# Editing a minibinder against a DUF1320 domain-containing protein

The target is a DUF1320 domain-containing protein from Desulfurobacteriaceae, and the chain shown may be just one domain of it. Its binding site is mostly helical, with tyrosines and aliphatic side chains set among charged residues.

Target sequence: MTEFISIEDFEDSPVSVDEKAIERGNLYAERVLSKLGIPSSQFSQLKDNPHLKELARTYALYVTVIDYYTGDGNESEYNEKVKAYKELLKNIESSITLESLGITTGGTSVGFASFPIRRG

The starting minibinder has 72 residues: QEDDEELEDIILERLLDIEDDDEEEKLLKKIRKYIYMRKYEKAMKKGGKGGYKAKKKIKKLMKKILKIIKKL

A model of the two together, with the target as the first chain:
């Protein structure tokens, strides 16, 4: 498992995140990379990428907030907080592309064996 | 128990992909019920009594959630 984040990434966090949530965040970042077609052998090269670190960190917070439900609190407030993290995660994930990760497709086949066509 | 955590992540990732507000609210309601029951079962076990009935309900609720996600 690639460690995009660790407990040090949460030292200033107002939300108390445990090691299990951190693990789930790192696994989620790996699943996002897998969806982009990136082989797991390349994950360690992306370990310090700020977009992936923020994704993993935000997912760890997302699962932590969901787990905070006690049954005693305001369900509307809980739902709004969960939806806020969902929206944040979707925004961060939308910024994660092969281009933004610095992975060029020009020399490496990602799809069909096709040549780039430049028409100016 | 490890399987339960993996199933939780499947559900929580699916929640991220739901665009329909009504379906989101319905799933979130089931997730809240699941979290509540899981914590209740833990509290009953720590107190040295019960939890078997809650554990059965938790398993049934997880299966229902997974069925909803898998079908649609």
């Amino acid at each position: 498992m690639t460690e995009f984040i660790s407990i040090e990434d949460f030292e200033d966090s107002p939300v108390s995140v445990d090691e299990k949530a951190i693990e789930r965040g790192n696994l989620y970042a790996e699943r996002v990379l897998s969806k982009l077609g990136i082989p797991s052998s390349q994950f360690s090269q992306l370990k310090d990428n700020p977009h992936l670190k923020e994704l993993a960190r935000t997912y760890a917070l997302y699962v932590t907030v969901i787990d905070y439900y006690t049954g005693d609190g305001n369900e509307s407030e809980y739902n709004e907080k969960v939806k806020a993290y969902k929206e944040l995660l979707k925004n961060i994930e939308s910024s994660i592309t092969l281009e933004s990760l610095g992975i060029t497709t020009g020399g490496t086949s990602v799809g069909f064996a096709s040549f780039p066509i430049r028409r100016g | 128990q490890e399987d339960d955590e993996e199933l939780e992540d499947i559900i929580l990732e699916r929640l991220l992909d739901i665009e329909d507000d009504d379906e989101e609210e319905k799933l979130l309601k089931k997730i809240r019920k699941y979290i509540y029951m899981r914590k209740y079962e833990k509290a009953m076990k720590k107190g040295g009594k019960g939890g078997y009935k809650a554990k059965k309900k938790i398993k049934k609720l997880m299966k229902k959630i997974l069925k909803i996600i898998k079908k649609l």

The binder meets the target through its first and second helices, and every edit is made in the binder. All structures and outcomes here are computed predictions, unconfirmed by experiment.

## Round 1: Glu24Phe

Following Glu24Phe, the binder is predicted to bind about as tightly as the starting design, which is kept. In helix 2, Glu24 forms salt bridges with target Lys83 and Lys86. Phenylalanine gives these up but still rests against both lysines and reaches target Val82, so nonpolar contact may offset the lost charge pairing.

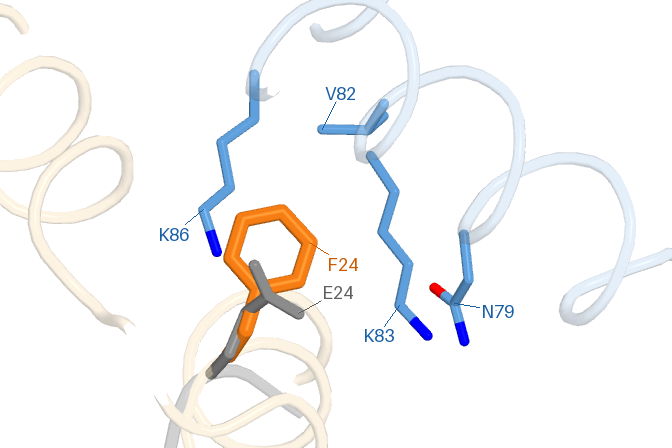
Glu24Phe, with the old side chain gray, the new one orange, and target Asn79, Val82, Lys83 and Lys86 blue. Dashes in these pictures mark polar contacts in a single prediction; the text counts only contacts that most of the models share.

## Round 2: Glu5Asn and Glu25Pro

The Glu5Asn, Glu25Pro variant is expected to bind far less avidly than the starting design. Glu5 pairs with target Lys20, and Glu25 with target Lys83. The variant cannot be placed reliably. Proline may disrupt helix 2, but either edit could be responsible.

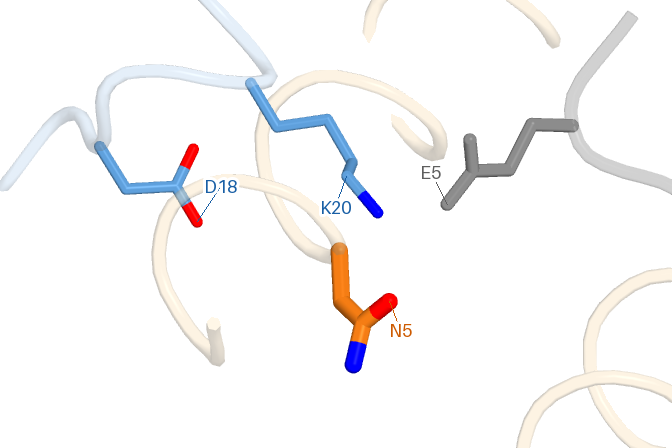
Glu5Asn, overlaid on the earlier design's pose, with target Asp18 and Lys20.

## Round 3: Arg32Val and Lys39Ile

Arg32Val with Lys39Ile seems to hurt predicted binding badly. In helix 2, Arg32 lies against target Tyr69 and Tyr78 and has polar partners in target Glu75 and Asn79. Binder Lys39 hydrogen-bonds to the target backbone at Asp67 and Tyr69. No dependable pose emerges, plausibly because neither new side chain can make such polar links.

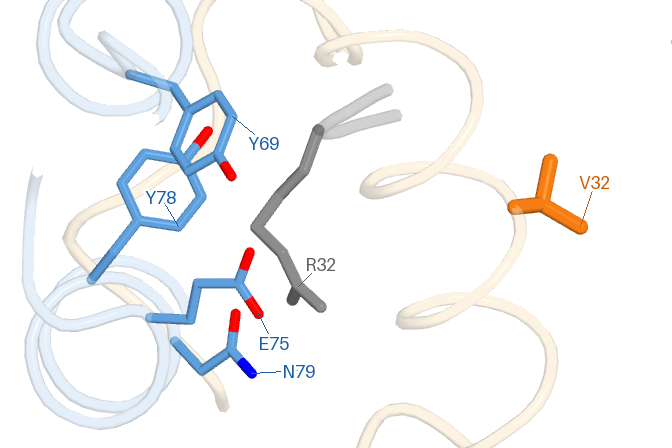
Arg32Val, overlaid on the earlier design's pose, with target Tyr69, Glu75, Tyr78 and Asn79.

## Round 4: Asp9Asn and Leu28Met

The modelled interaction benefits from Asp9Asn with Leu28Met, and both are carried forward in the best design so far. In helix 1, Asn9 loses aspartate's salt bridge to target Arg24 but still touches it and keeps a hydrogen bond to target Tyr59. In helix 2, Met28 stays against target Val82 and trades target Asn79 for Tyr78. Flexible methionine may suit that aromatic ring, though neither edit can be credited alone.

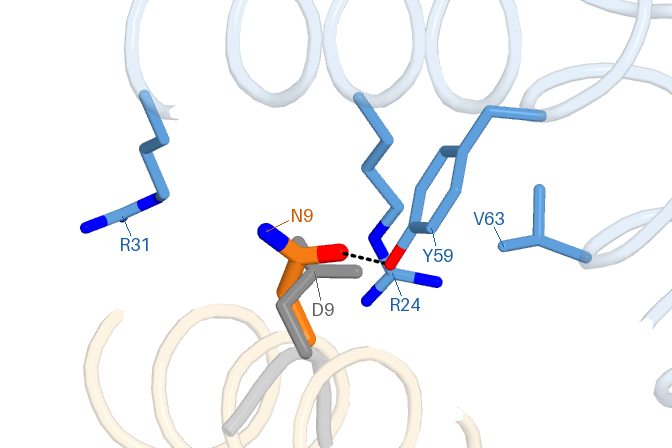
Asp9Asn with target Arg24, Arg31, Tyr59 and Val63.

## Round 5: Glu24Phe

With Glu24Phe on this new background, predicted binding is about as tight as for the best design so far, and the edit is dropped. The ring again lies against target Val82, Lys83 and Lys86, perhaps compensating for the lost salt bridge to Lys86.

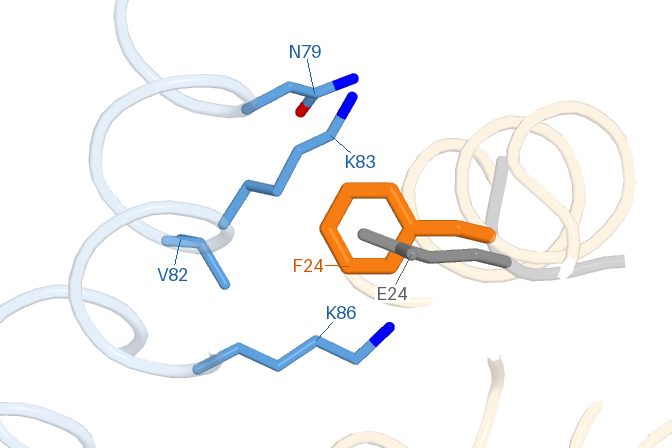
Glu24Phe with target Asn79, Val82, Lys83 and Lys86.

## Round 6: Glu25Asp and Arg32Phe

The Glu25Asp, Arg32Phe variant is expected to bind far less avidly than the best design so far, and its placement is uncertain. Glu25 only grazes target Asn79, so the well-connected Arg32 looks the likelier loss, although this pair cannot establish that.

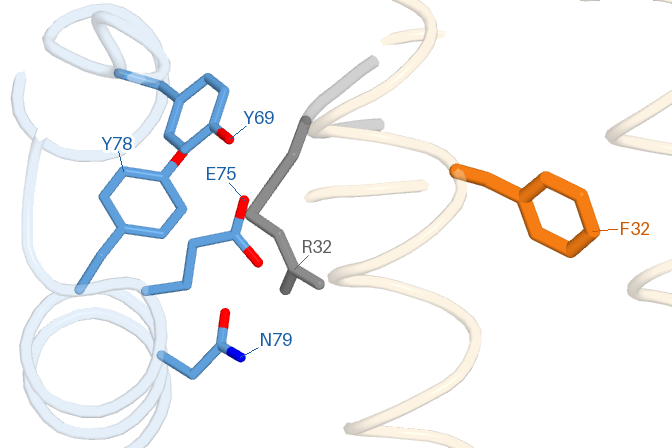
Arg32Phe, overlaid on the earlier design's pose, with target Tyr69, Glu75, Tyr78 and Asn79.

## Round 7: Glu25Asp and Lys53Glu

Glu25Asp with Lys53Glu appears to weaken predicted binding greatly. Asp25 gains a salt bridge to target Lys83, while position 53, in helix 3, has no lasting target contact before or after. Binder Arg32, however, loses its links to target Tyr69, Glu75 and Asn79, which may outweigh the new bridge.

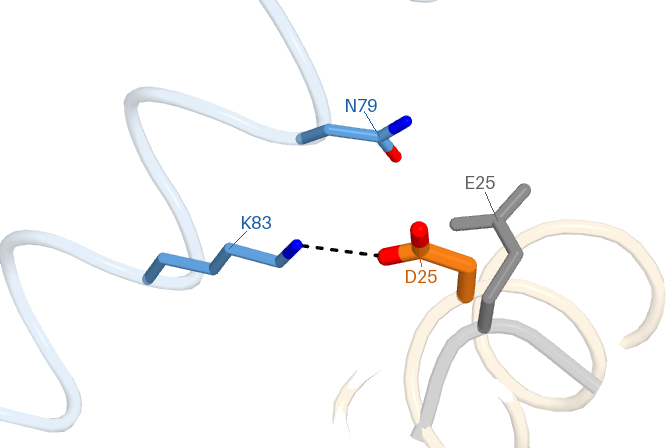
Glu25Asp with target Asn79 and Lys83.

## Round 8: Arg32Phe

The computed interaction suffers heavily from Arg32Phe alone. Of arginine's partners, phenylalanine keeps only target Tyr78, and binder Tyr36 also parts from target Tyr69. An aromatic ring apparently cannot replace a long, positive side chain that satisfies target Glu75 and Asn79.

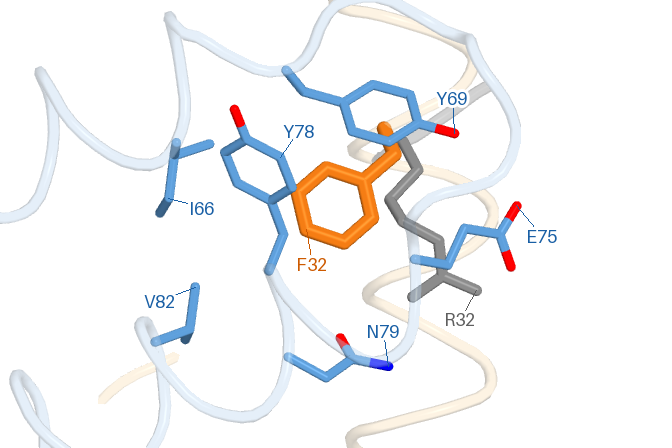
Arg32Phe with target Ile66, Tyr69, Glu75, Tyr78, Asn79 and Val82.

## Round 9: Glu13Ser

Following Glu13Ser, the binder is predicted to bind less tightly. In helix 1, Glu13 stretches along target Tyr28 and Tyr59 and forms a salt bridge with target Arg31. Serine keeps these neighbours, but its neutral hydrogen bond to Arg31 is probably a poorer substitute.

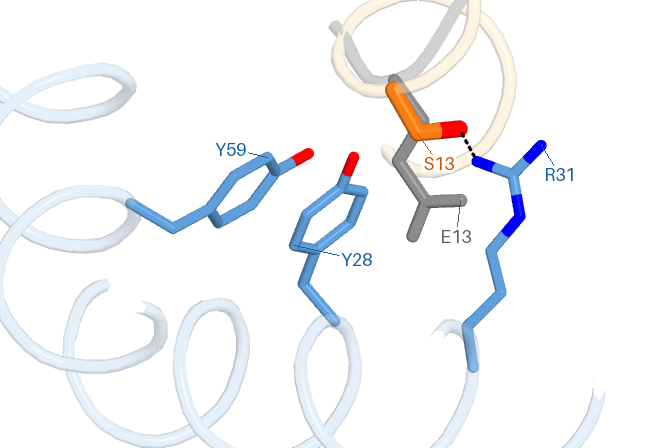
Glu13Ser with target Tyr28, Arg31 and Tyr59.

## Round 10: Arg38Met

The Arg38Met variant is expected to bind much less avidly than the best design so far. Arg38, in helix 2, forms a salt bridge with target Asp67, which methionine cannot do. That loss may explain the result, though there is no trustworthy pose to inspect.

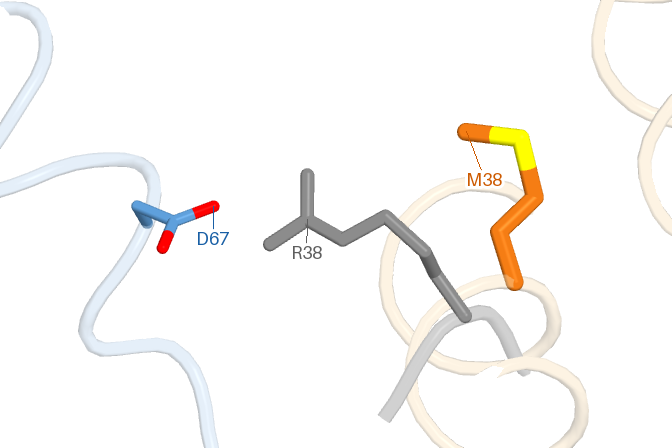
Arg38Met, overlaid on the earlier design's pose, with target Asp67.

## Round 11: Ile35Leu

Ile35Leu seems to hurt predicted binding. This helix 2 side chain shifts from target Ile66 to Asp67, and the salt bridge to Asp67 passes from binder Arg38 to Lys39. The two residues differ only in branching, which suggests that shape matters here.

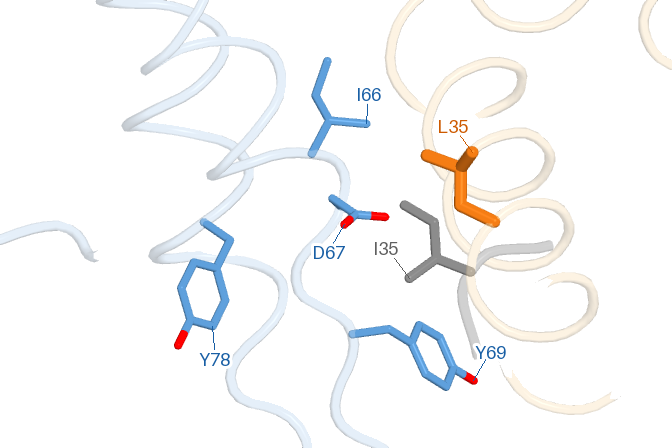
Ile35Leu with target Ile66, Asp67, Tyr69 and Tyr78.

## Round 12: Leu16Trp and Asp17Tyr

The modelled interaction suffers severely with Leu16Trp and Asp17Tyr. In helix 1, Leu16 nestles among target Tyr28, Tyr59, Tyr62, Lys86 and Leu89, whereas binder Asp17 has no steady target partner. Tryptophan may fit that pocket poorly, but the pose is unresolved and either edit could matter.

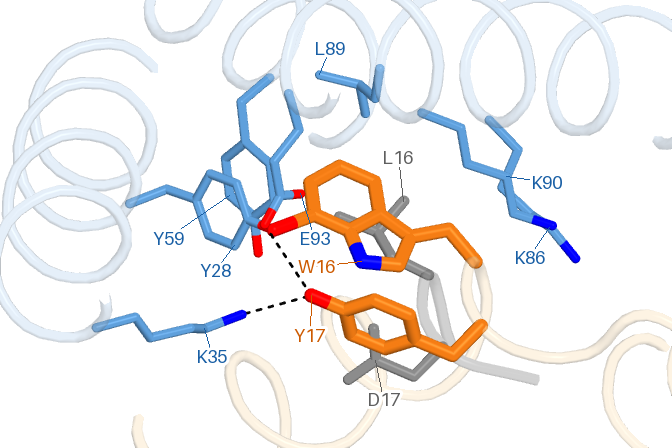
Leu16Trp and Asp17Tyr with target Tyr28, Lys35, Tyr59, Lys86, Leu89, Lys90 and Glu93.

## Round 13: Leu16Glu and Arg32Ile

After Leu16Glu and Arg32Ile, the binder is predicted to bind far less tightly, with no reliable placement. Glutamate would bring charge into a largely nonpolar pocket, and isoleucine cannot supply arginine's polar links. Both could contribute.

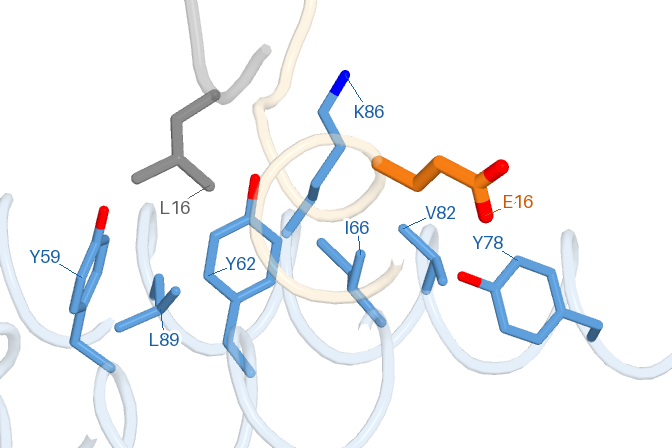
Leu16Glu, overlaid on the earlier design's pose, with target residues including Tyr59, Tyr62, Lys86 and Leu89.

## Round 14: Ile35Glu

The Ile35Glu variant is expected to bind far less avidly than the best design so far. In place of a nonpolar contact with target Ile66, glutamate touches target Thr70 and sits near the negative Asp67. Repulsion may explain why binder Arg32 also loses target Tyr69, Glu75 and Asn79.

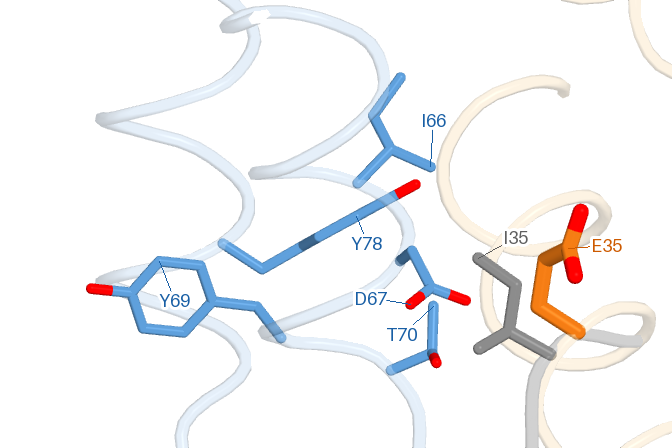
Ile35Glu with target Ile66, Asp67, Tyr69, Thr70 and Tyr78.

## Round 15: Lys39Glu

Lys39Glu appears very damaging to predicted binding. Lysine donates hydrogen bonds to the target backbone at Asp67 and Tyr69, whereas glutamate finds no stable contact, presumably because its carboxylate cannot donate. Binder Tyr36 loses target Tyr69 too.

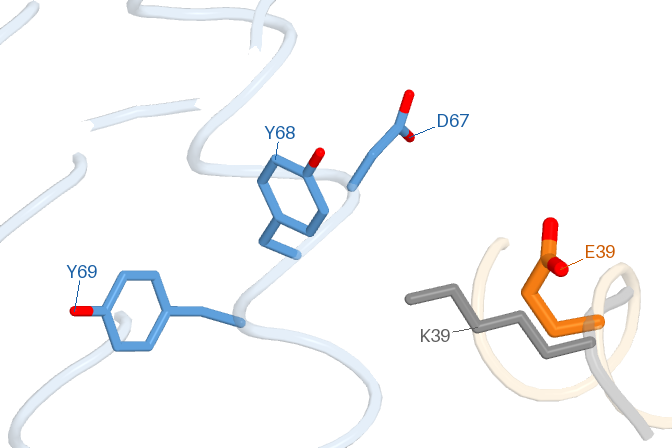
Lys39Glu with target Asp67, Tyr68 and Tyr69.

## Round 16: Glu13Ile and Arg32Phe

The computed interaction suffers greatly with Glu13Ile and Arg32Phe, and no clear pose results. The edits remove the charges that pair with target Arg31 and Glu75. Since Arg32Phe is very costly alone, the effect of Glu13Ile remains unknown.

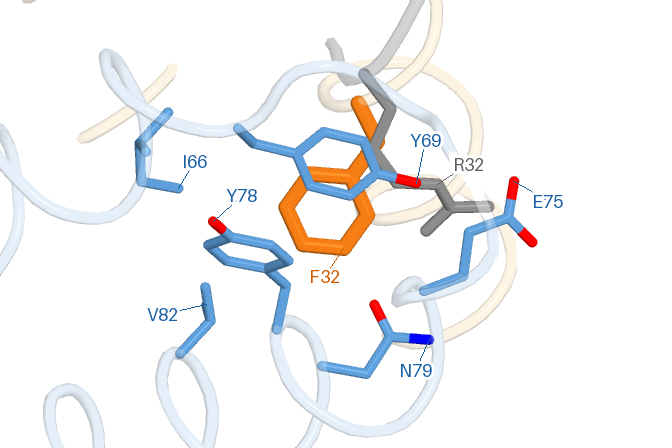
Arg32Phe with target Ile66, Tyr69, Glu75, Tyr78, Asn79 and Val82.

## Round 17: Glu5Tyr

Following Glu5Tyr, the binder is predicted to bind about as tightly as the best design so far, which is kept. This helix 1 side chain leaves target Lys20, settles against target Glu23 and Arg24, and hydrogen-bonds to Glu23. Binder Asn9 swaps its hydrogen bond from target Tyr59 to Arg24. The gains and losses seem to balance.

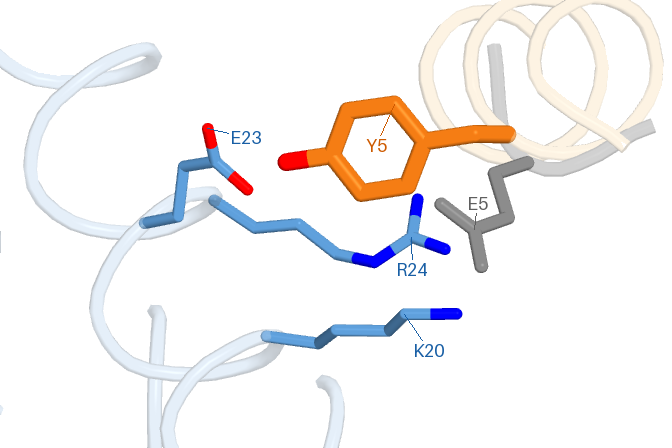
Glu5Tyr with target Lys20, Glu23 and Arg24.

## Round 18: Asn9Tyr

The Asn9Tyr variant is expected to bind much less avidly than the best design so far. Tyrosine touches target Lys20 and Arg24 but forfeits the hydrogen bond to target Tyr59. Binder Glu6 also replaces Glu8 in pairing with target Arg24, suggesting that the bulky ring unsettles helix 1.

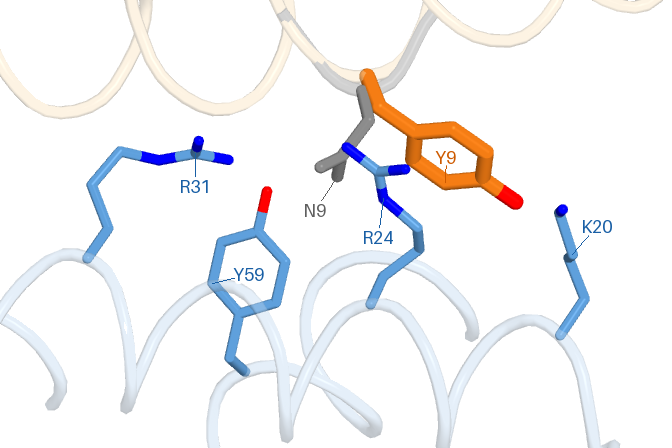
Asn9Tyr with target Lys20, Arg24, Arg31 and Tyr59.

## Round 19: Asp3Ser

Asp3Ser seems to help predicted binding and is carried forward. Neither residue at this loop position touches the target consistently, so the contacts do not explain the gain.

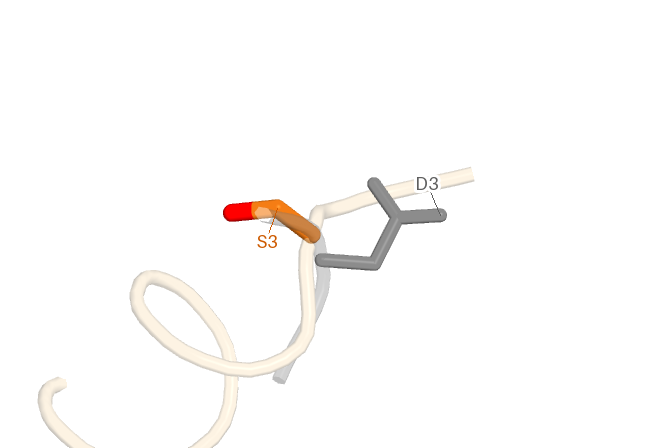
Asp3Ser, with no target residue near enough to be drawn.

## The final design

The overall best design carries Asp3Ser, Asp9Asn and Leu28Met. Its interface is modelled with confidence, and it is predicted to bind far better than the starting design.

Final sequence: QESDEELENIILERLLDIEDDDEEEKLMKKIRKYIYMRKYEKAMKKGGKGGYKAKKKIKKLMKKILKIIKKL

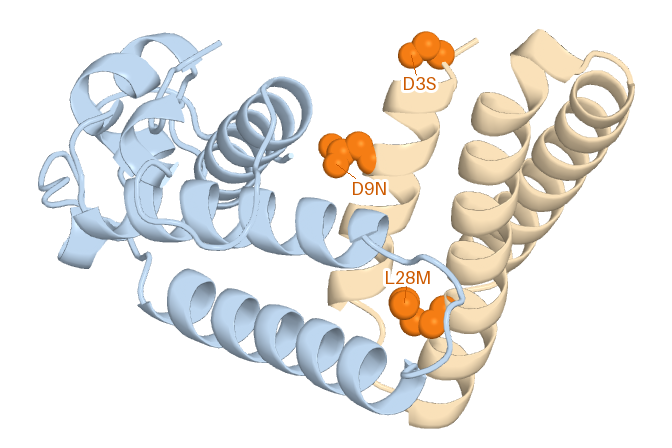
The whole final complex, with the target pale blue, the binder pale orange, and side chains that differ from the start as orange spheres.

## What this target wants from a binder

On binder helix 2, the predictions favor long, positive hydrogen-bond donors: Arg32 for target Glu75 and Asn79, Arg38 for target Asp67, and Lys39 for the nearby target backbone. Among them, position 35 does best with isoleucine against target Ile66.

On binder helix 1, they favor glutamate at 13 facing target Arg31, and a compact polar residue at 9 reaching target Tyr59. Binder Asn9 and Met28 are supported as a pair, and Ser3 is favored without an evident reason. Binder Leu16 fills a tyrosine-rich pocket and looks worth keeping, although it is only changed alongside other edits. Binder positions 5 and 24 accept an aromatic ring without clear gain.

The predictions argue against removing the positive charge at binder positions 32, 38 or 39, placing an acid near target Asp67, shortening position 13 to serine, or crowding position 9 with a large ring.